Student: What is the target, and where does the binder sit on it?

Tutor: It is the ribonuclease VapC from Pseudomonadota. The site is a mostly helical surface with adjoining loops, offering exposed backbone, nonpolar patches and several charged side chains.

Student: Here is the target sequence: MSLFMLDTNMASYVIKGNPPEVRARLAALPMDNIVVSVVTQAELLYGLARKGHPAAFARLIREFLLRVQVLPWDSDTATAYGDLRATCAASGITLGALDMMIAAHALAAKATLVTHDKAFSLIPNDALAIEDWIEQRT

And here is the starting design, a 71-residue minibinder with three helices: GREERVQRRLEEFAGDIRRLREDFLARLAAAGGDPRRRAAIEKHYREHLLIYEIHIRGVEEADEEELDLME

Structure prediction before any mutation:
């Protein structure tokens, strides 16, 4: 089935339950199809540590991560990363290092990357499917 | 203020749970006696209900600023 990899910001929206558009899109999908990179797990855990490990927040992150699949960043992903980074560099496209790792992870997992960050749309790679679950305001 | 925003969000989640329940009951009725379809429908309902429980806990127990991880 189709996998949907949430980037870190989108995972944060899912945890918060806001905005309503994200809740609606999530509710339409089997939870088995929802994945996150271990890189996103690392970023969520950094956010928790930076705030001093508030207990309620720690519990929400733990419970969220139990309900989705956390995918390891392995050597197949590393191959996809090398190719993706080289392509972006040749095209003058700049992403943050962790964002590049997440995009490569979506490619390696054959998942649709779910993000509101338009920088991912600049990636010159037809194999990367991208969705934005947040409506654009006019 | 803040109490009004929390109440509004709790009411939104309650509405979403009612919609999820209505969809669940409608899908069960359409599935008839097929045990694999019924099990998938029940799994979908249970899993998403757990996500709404996370949302409610977050609104009741966590500061919205604490939930902003990207700052």
């Amino acid at each position: 089935m189709s996998l949907f990899m949430l980037d870190t910001n989108m995972a944060s929206y899912v945890i918060k339950g806001n905005p309503p558009e994200v809740r609606a899109r999530l509710a339409a999908l089997p939870m088995d199809n929802i994945v996150v990179s271990v890189v996103t797990q690392a970023e969520l855990l950094y956010g928790l540590a930076r705030k001093g490990h508030p207990a309620a927040f720690a519990r929400l992150i733990r419970e969220f991560l139990l309900r989705v699949q956390v995918l390891p960043w392995d050597s197949d992903t590393a191959t996809a990363y090398g190719d993706l980074r080289a392509t972006c560099a040749a095209s003058g496209i700049t992403l943050g290092a962790l964002d590049m790792m997440i995009a490569a992870h979506a490619l390696a997992a054959k998942a649709t990357l779910v993000t509101h960050d338009k920088a991912f749309s600049l990636i010159p790679n037809d194999a990367l499917a991208i969705e934005d679950w947040i409506e654009q305001r006019t | 203020g803040r109490e009004e925003r929390v109440q509004r969000r709790l009411e939104e989640f309650a509405g979403d749970i009612r919609r999820l329940r209505e969809d669940f009951l409608a899908r069960l009725a359409a599935a008839g006696g097929d045990p694999r379809r019924r099990a998938a429908i029940e799994k979908h309902y249970r899993e998403h209900l757990l996500i709404y429980e996370i949302h409610i806990r977050g609104v009741e127990e966590a500061d919205e600023e604490e939930l902003d991880l990207m700052e």

How are the designs judged?

Tutor: All structures and outcomes are inferred from computational predictions, and none is measured. Each design is made from the best design so far and compared with it.

Student: The binder's D63 sits in a loop, without lasting target contact. If we swap in D63G, does the binder hold on any differently?

Tutor: Not really; predicted binding is about the same. G63 also stays clear of the target, which probably explains the tolerance. The starting design stays.

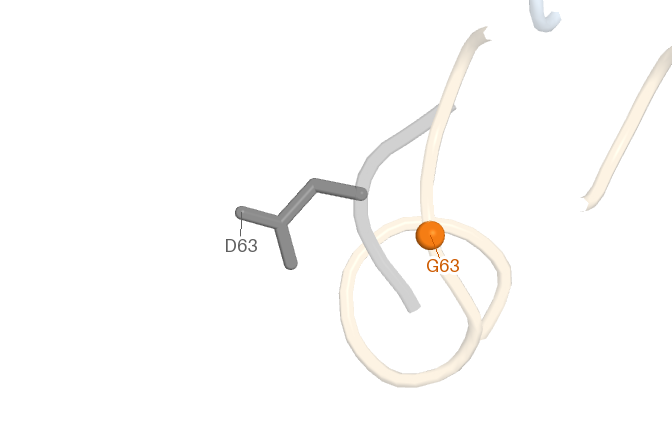
D63G, with no target residue near enough to draw; close-ups show old side chains in gray, new ones in orange and target residues in blue. The close-ups each come from a single predicted structure, whose polar contacts are dashed; a bond that most other predictions lack is treated as absent in the text.

Student: The binder's E61 in helix 2 forms a salt bridge with target R59, and its M70 in helix 3 rests against target N9. True or false: E61K/M70V would cost some binding.

Tutor: True, predicted binding falls, and we drop the pair. The binder cannot be placed reliably. Lysine may repel target R59, but its effect cannot be separated from that of M70V.

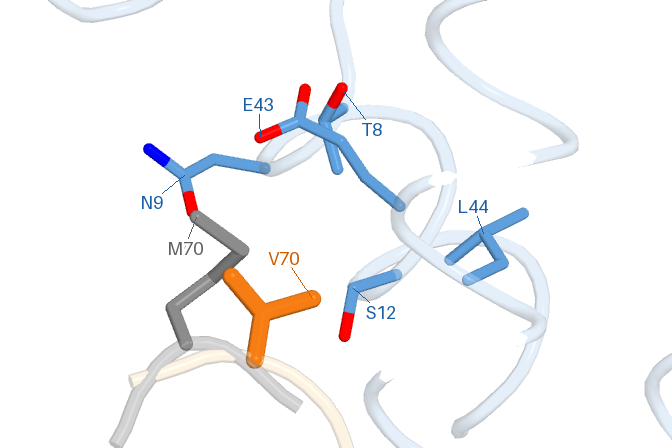
M70V, with target T8, N9, S12, E43 and L44.

Student: The binder's R57, in helix 2, only grazes target R59 and E63. Tell me plainly whether R57N helps or harms.

Tutor: It harms predicted binding, so R57 stays. No dependable pose emerges, and such faint contacts do not explain the loss. Asparagine's poor fit to helices might contribute.

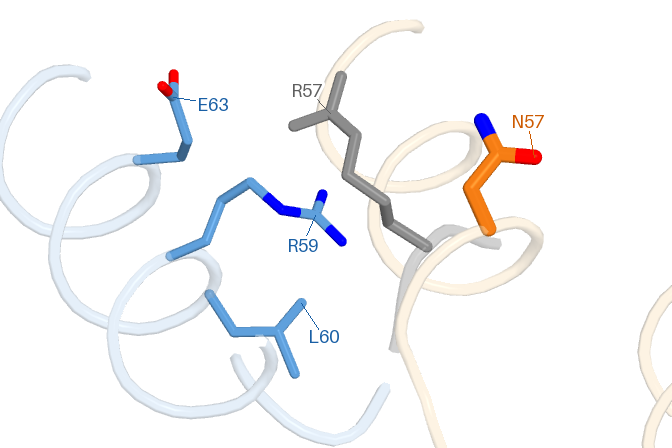
R57N, with target R59, L60 and E63.

Student: The binder's F13, in helix 1, lies against target R23. What is the expected outcome of F13W?

Tutor: Probably improved binding, making this the best design so far. W13 keeps the contact with target R23 and hydrogen-bonds to the backbone of target G17. The likely advantage is tryptophan's ring NH, a donor that phenylalanine lacks. Elsewhere, binder H55 leaves target R23 and bonds to the backbone of target I15, while binder E66 gains hydrogen bonds to the target backbone at A55 and A56.

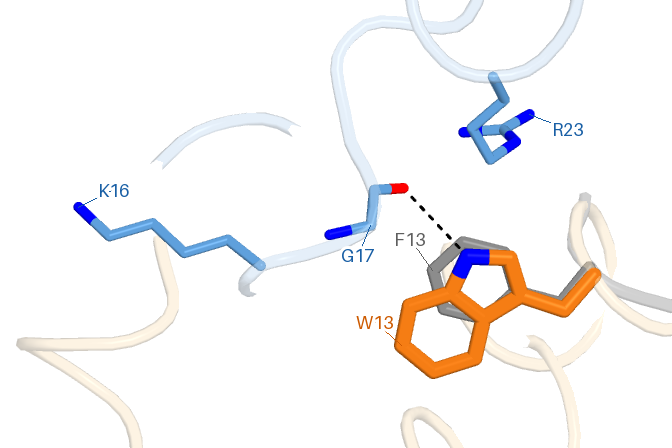
F13W, with target K16, G17 and R23.

Student: The binder's Y52, in helix 2, just brushes target R23. Does swapping in Y52Q change its hold?

Tutor: Yes, it is predicted to lose much of its hold, so we keep Y52. The binder's placement becomes uncertain. That light contact hardly accounts for this; perhaps the aromatic ring supports the binder's own fold.

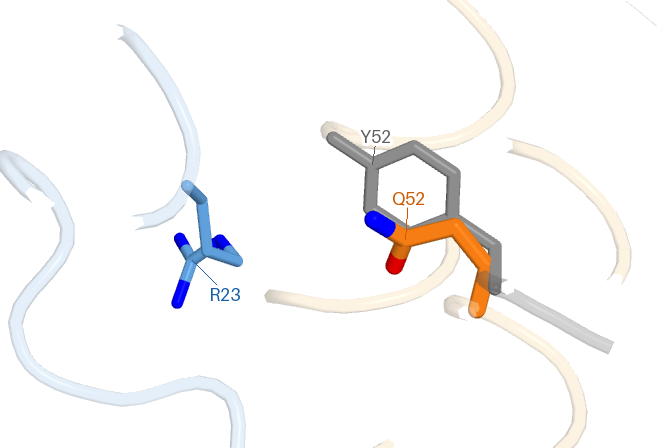
Y52Q, with target R23.

Student: The binder's H55, in helix 2, hydrogen-bonds to the target backbone at V14 and I15 and touches target G17. True or false: H55M would cost binding.

Tutor: False; predicted binding rises greatly, and H55M joins F13W. M55 still touches target G17 but gives up those hydrogen bonds, while binder E66 gains one to the backbone of target F57. A more hydrophobic side chain may suit this spot, since histidine's bonds might not repay the cost of taking its polar ring out of water.

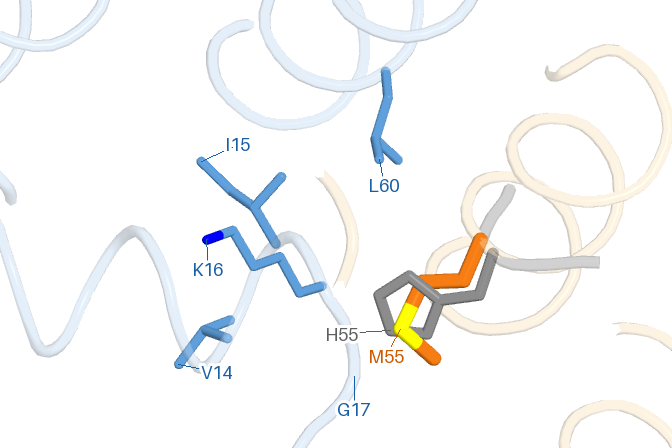
H55M, with target V14, I15, K16, G17 and L60.

Student: The binder's R9, in helix 1, now only skims target K16 and N18. Does R9K help or harm?

Tutor: Neither, really, in the prediction, so R9 stays. K9 has no persistent target contact; binder Y52 settles against target R23, and binder W13 loses its packing against target G17. Probably little is at stake in exchanging positive side chains here.

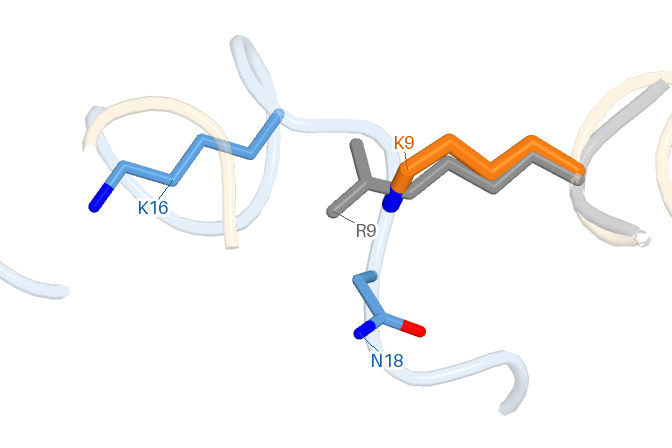
R9K, with target K16 and N18.

Student: The binder's E66, in helix 3, sits against target P54 and A56 and hydrogen-bonds to the target backbone at A55, A56 and F57. What should we expect from E66L?

Tutor: Probably much weaker binding, and it is set aside. There is no reliable pose to inspect. Those target residues begin a helix, where exposed backbone NH groups welcome a carboxylate, so glutamate likely supplies a cap that leucine cannot.

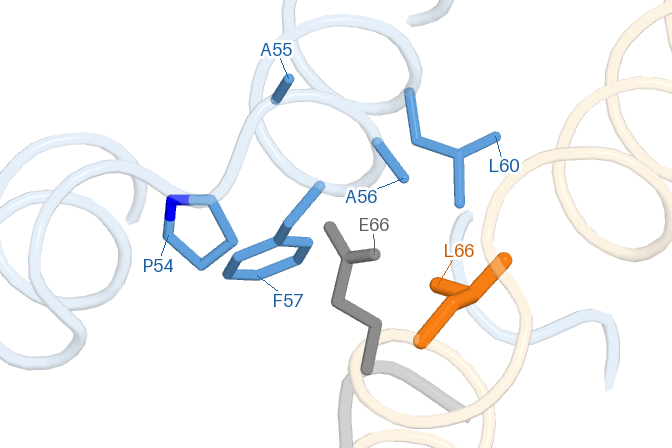
E66L, with target P54, A55, A56, F57 and L60.

Student: If we swap in E66D at that same backbone contact, does the binder hold on any differently?

Tutor: Yes, its predicted hold weakens, though less than with leucine. D66 touches target A56 but makes none of the hydrogen bonds. Aspartate keeps the charge and is one carbon shorter, suggesting that reach matters too. We keep E66.

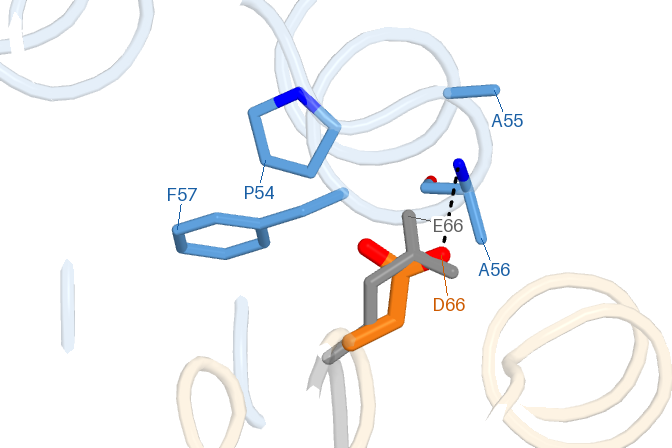
E66D, with target P54, A55, A56 and F57.

Student: Binder E61 pairs with target R59, and binder E66 caps that target helix. True or false: E61A/E66I would cost binding.

Tutor: True, the predicted loss is large, and both glutamates stay. The complex has no trustworthy arrangement. Neither replacement can make its predecessor's polar contacts, a plausible cause, although each mutation's share is unknown.

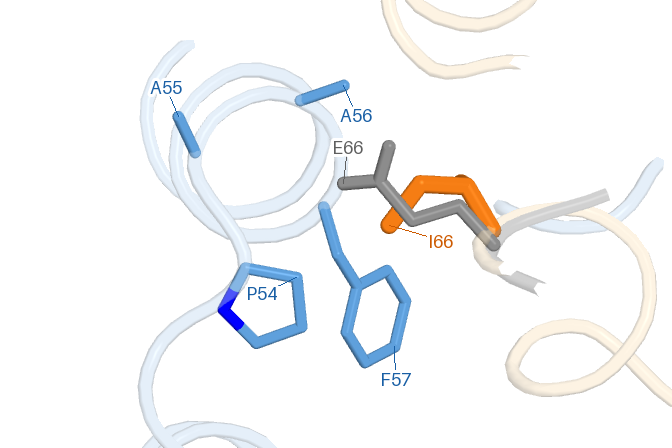
E66I, with target P54, A55, A56 and F57.

Student: Binder W13 lies against target G17 and R23 and bonds to the former's backbone, while binder E66 bonds to the target's helix start. Plainly, does W13L/E66T help or harm?

Tutor: It harms predicted binding greatly and is discarded. L13 keeps target R23 but loses target G17, and T66 only grazes target P54, A56 and F57. Binder I54, L69 and M70 also lose some packing. Missing backbone bonds at both positions could explain it, but neither mutation is tested alone.

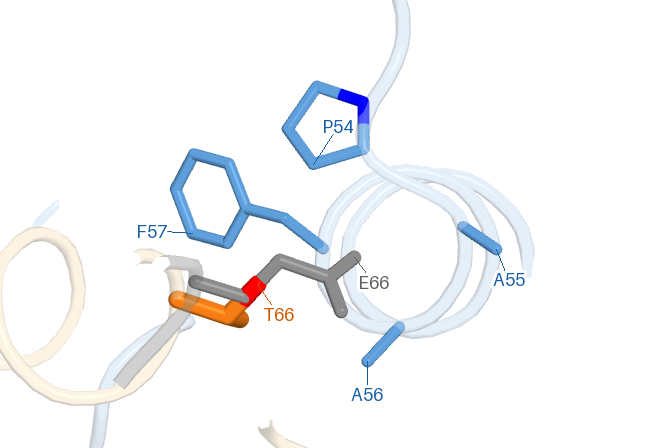
E66T, with target P54, A55, A56 and F57.

Student: The binder's G58, in helix 2, scarcely reaches target A56. What is the expected outcome of G58Q?

Tutor: Probably greatly diminished binding, so G58 stays. Q58 presses against target A56, R59 and L60, but binder E66 loses its bond to target F57, and binder W13 its packing against target G17. Glycine may allow a close approach that a longer side chain disturbs, even while adding contacts.

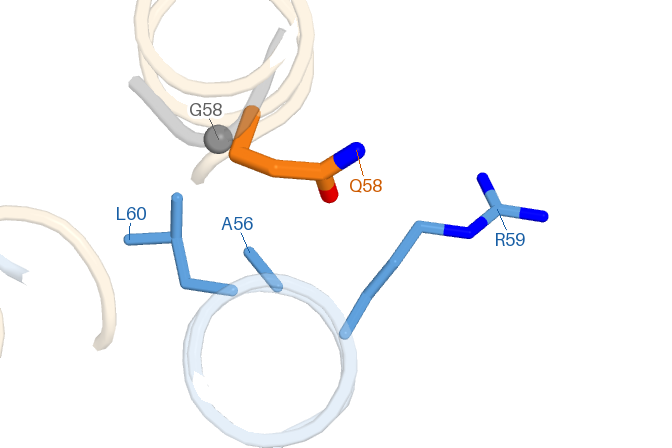
G58Q, with target A56, R59 and L60.

Student: Binder E47, in helix 2, touches target M31 and lies near the like-charged target D32. Binder A62, in a loop, brushes target A56. Does swapping in E47Q/A62S alter the hold?

Tutor: Yes, the predicted hold is far weaker, and neither mutation is kept. No pose is convincing. Removing a repulsion might seem useful, so the contacts do not explain this, and either mutation could be responsible.

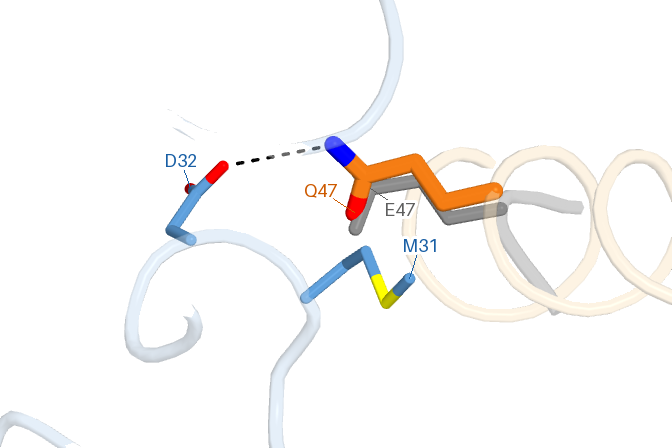
E47Q, with target M31 and D32.

Student: Binder H48, in helix 2, nestles against target L26, A27 and M31 and bonds to the backbone of target L29. Binder E66 still caps the target helix. True or false: H48W/E66M would cost binding.

Tutor: True, predicted binding drops sharply, and we discard the pair. The binder has no reliable placement. Tryptophan may crowd its niche, but losing the glutamate cap could be enough, so H48W alone cannot be judged.

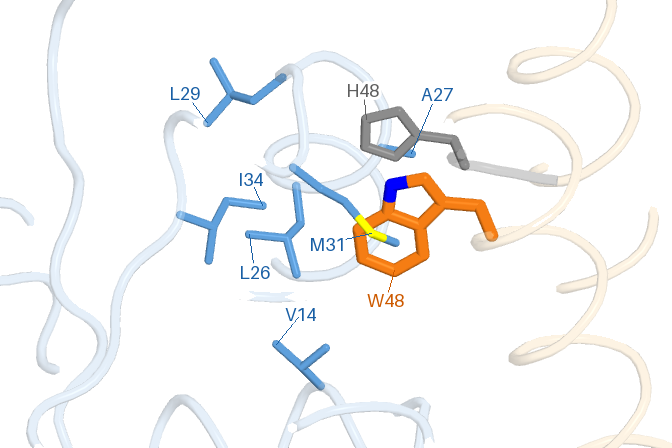
H48W, with target V14, L26, A27, L29, M31 and I34.

Student: The binder's P35, in helix 2, has no consistent target contact. Tell me whether P35E helps or harms.

Tutor: Neither, really; predicted binding is similar. E35 does not engage the target either, probably because it lies outside the interface. We retain P35.

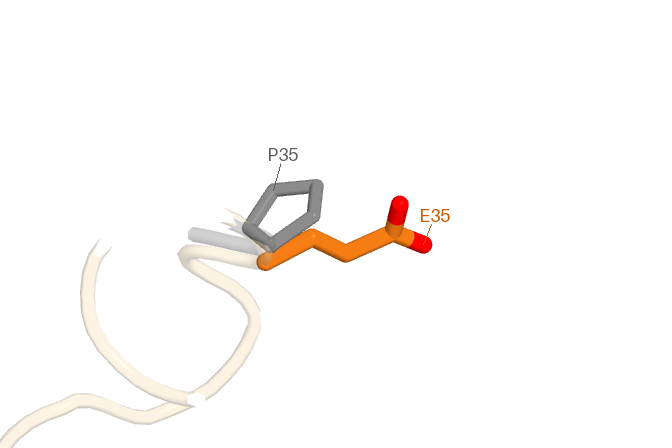
P35E, with no target residue near enough to draw.

Student: In binder helix 2, L50 leans on target R67 and M55 on target G17. What is the expected outcome of L50P/M55W?

Tutor: Probably improved binding, and both enter the best design so far. P50 only skims target R67. W55 hydrogen-bonds to the target backbone at V14 and I15 and lies against target G17, R23 and L26, while binder E47 gains a bond to the backbone of target M31. Tryptophan may combine a nonpolar surface like methionine's with a donor like histidine's. Still, proline can bend or disrupt a helix, and neither mutation can take the credit alone.

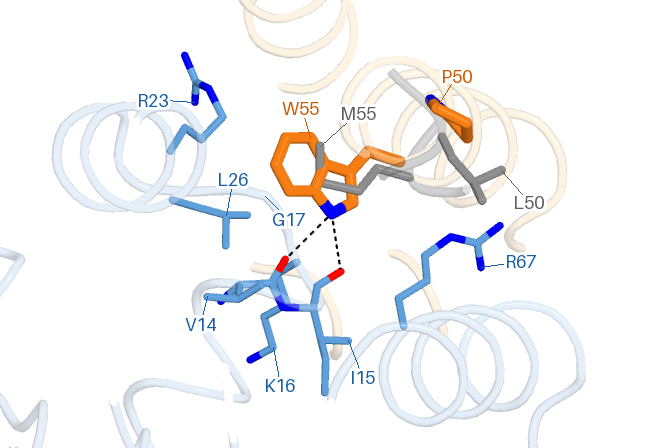
L50P/M55W, with target V14, I15, K16, G17, R23, L26 and R67.

Student: The binder's R9 now hydrogen-bonds to the backbone of target K16. If we swap in R9K here, is the hold any different?

Tutor: Not really; it is predicted to be much as before. K9 loses that bond and merely brushes target N18, suggesting the bond contributes little. R9 stays.

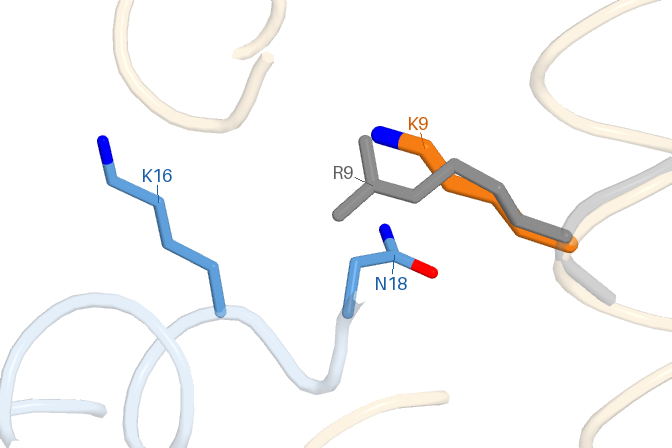
R9K, with target K16 and N18.

Student: The binder's L69, in helix 3, touches target K51 and bonds through its own backbone to target K16. True or false: L69F would cost binding.

Tutor: False; predicted binding is retained. F69 keeps both contacts and also reaches target P54 and F57. The backbone bond probably tolerates either side chain, and the extra packing brings no evident benefit, so L69 stays.

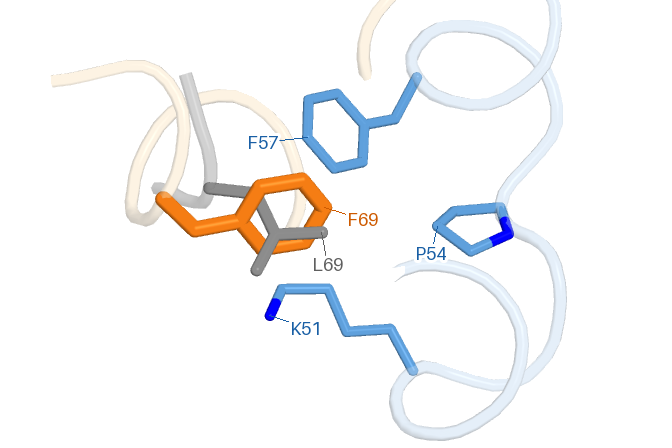
L69F, with target K51, P54 and F57.

Student: Which design comes out best overall?

Tutor: The one carrying F13W/L50P/H55W relative to the start. Its predicted binding is far better, and its interface is modelled with confidence. Its sequence is: GREERVQRRLEEWAGDIRRLREDFLARLAAAGGDPRRRAAIEKHYREHLPIYEIWIRGVEEADEEELDLME

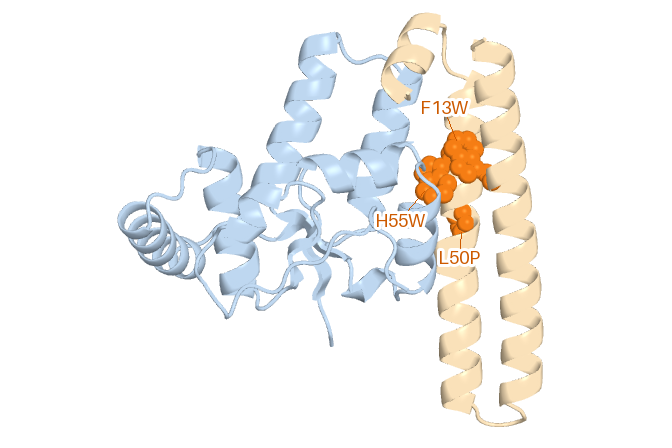
The final complex, with the target in pale blue, the binder in pale orange and side chains that differ from the start as orange spheres.

Student: So what does this target want from a binder?

Tutor: The predictions favor side chains that meet its exposed backbone. At binder position 13, that means tryptophan, bonding to target G17 and resting against target R23. At binder position 66 it means glutamate, with the charge and reach to cap the target helix at A55 to F57. Binder position 55 favors a sizeable hydrophobic residue: methionine, or tryptophan, which also bonds to target V14 and I15 but appears only alongside L50P.

Around these, the favored design keeps binder H48 and I51 against target M31, with salt bridges from binder E12 and D16 to target R23, binder K43 to target D32, and binder E61 to target R59, though none is tested in isolation. Binder positions 9, 35, 63 and 69 tolerate the mutations tried without gaining from them.

The predictions argue against shortening the binder's E66 or making it nonpolar, against adding bulk at its G58, and against assuming that its Y52 and R57 are dispensable just because they make so little contact with the target.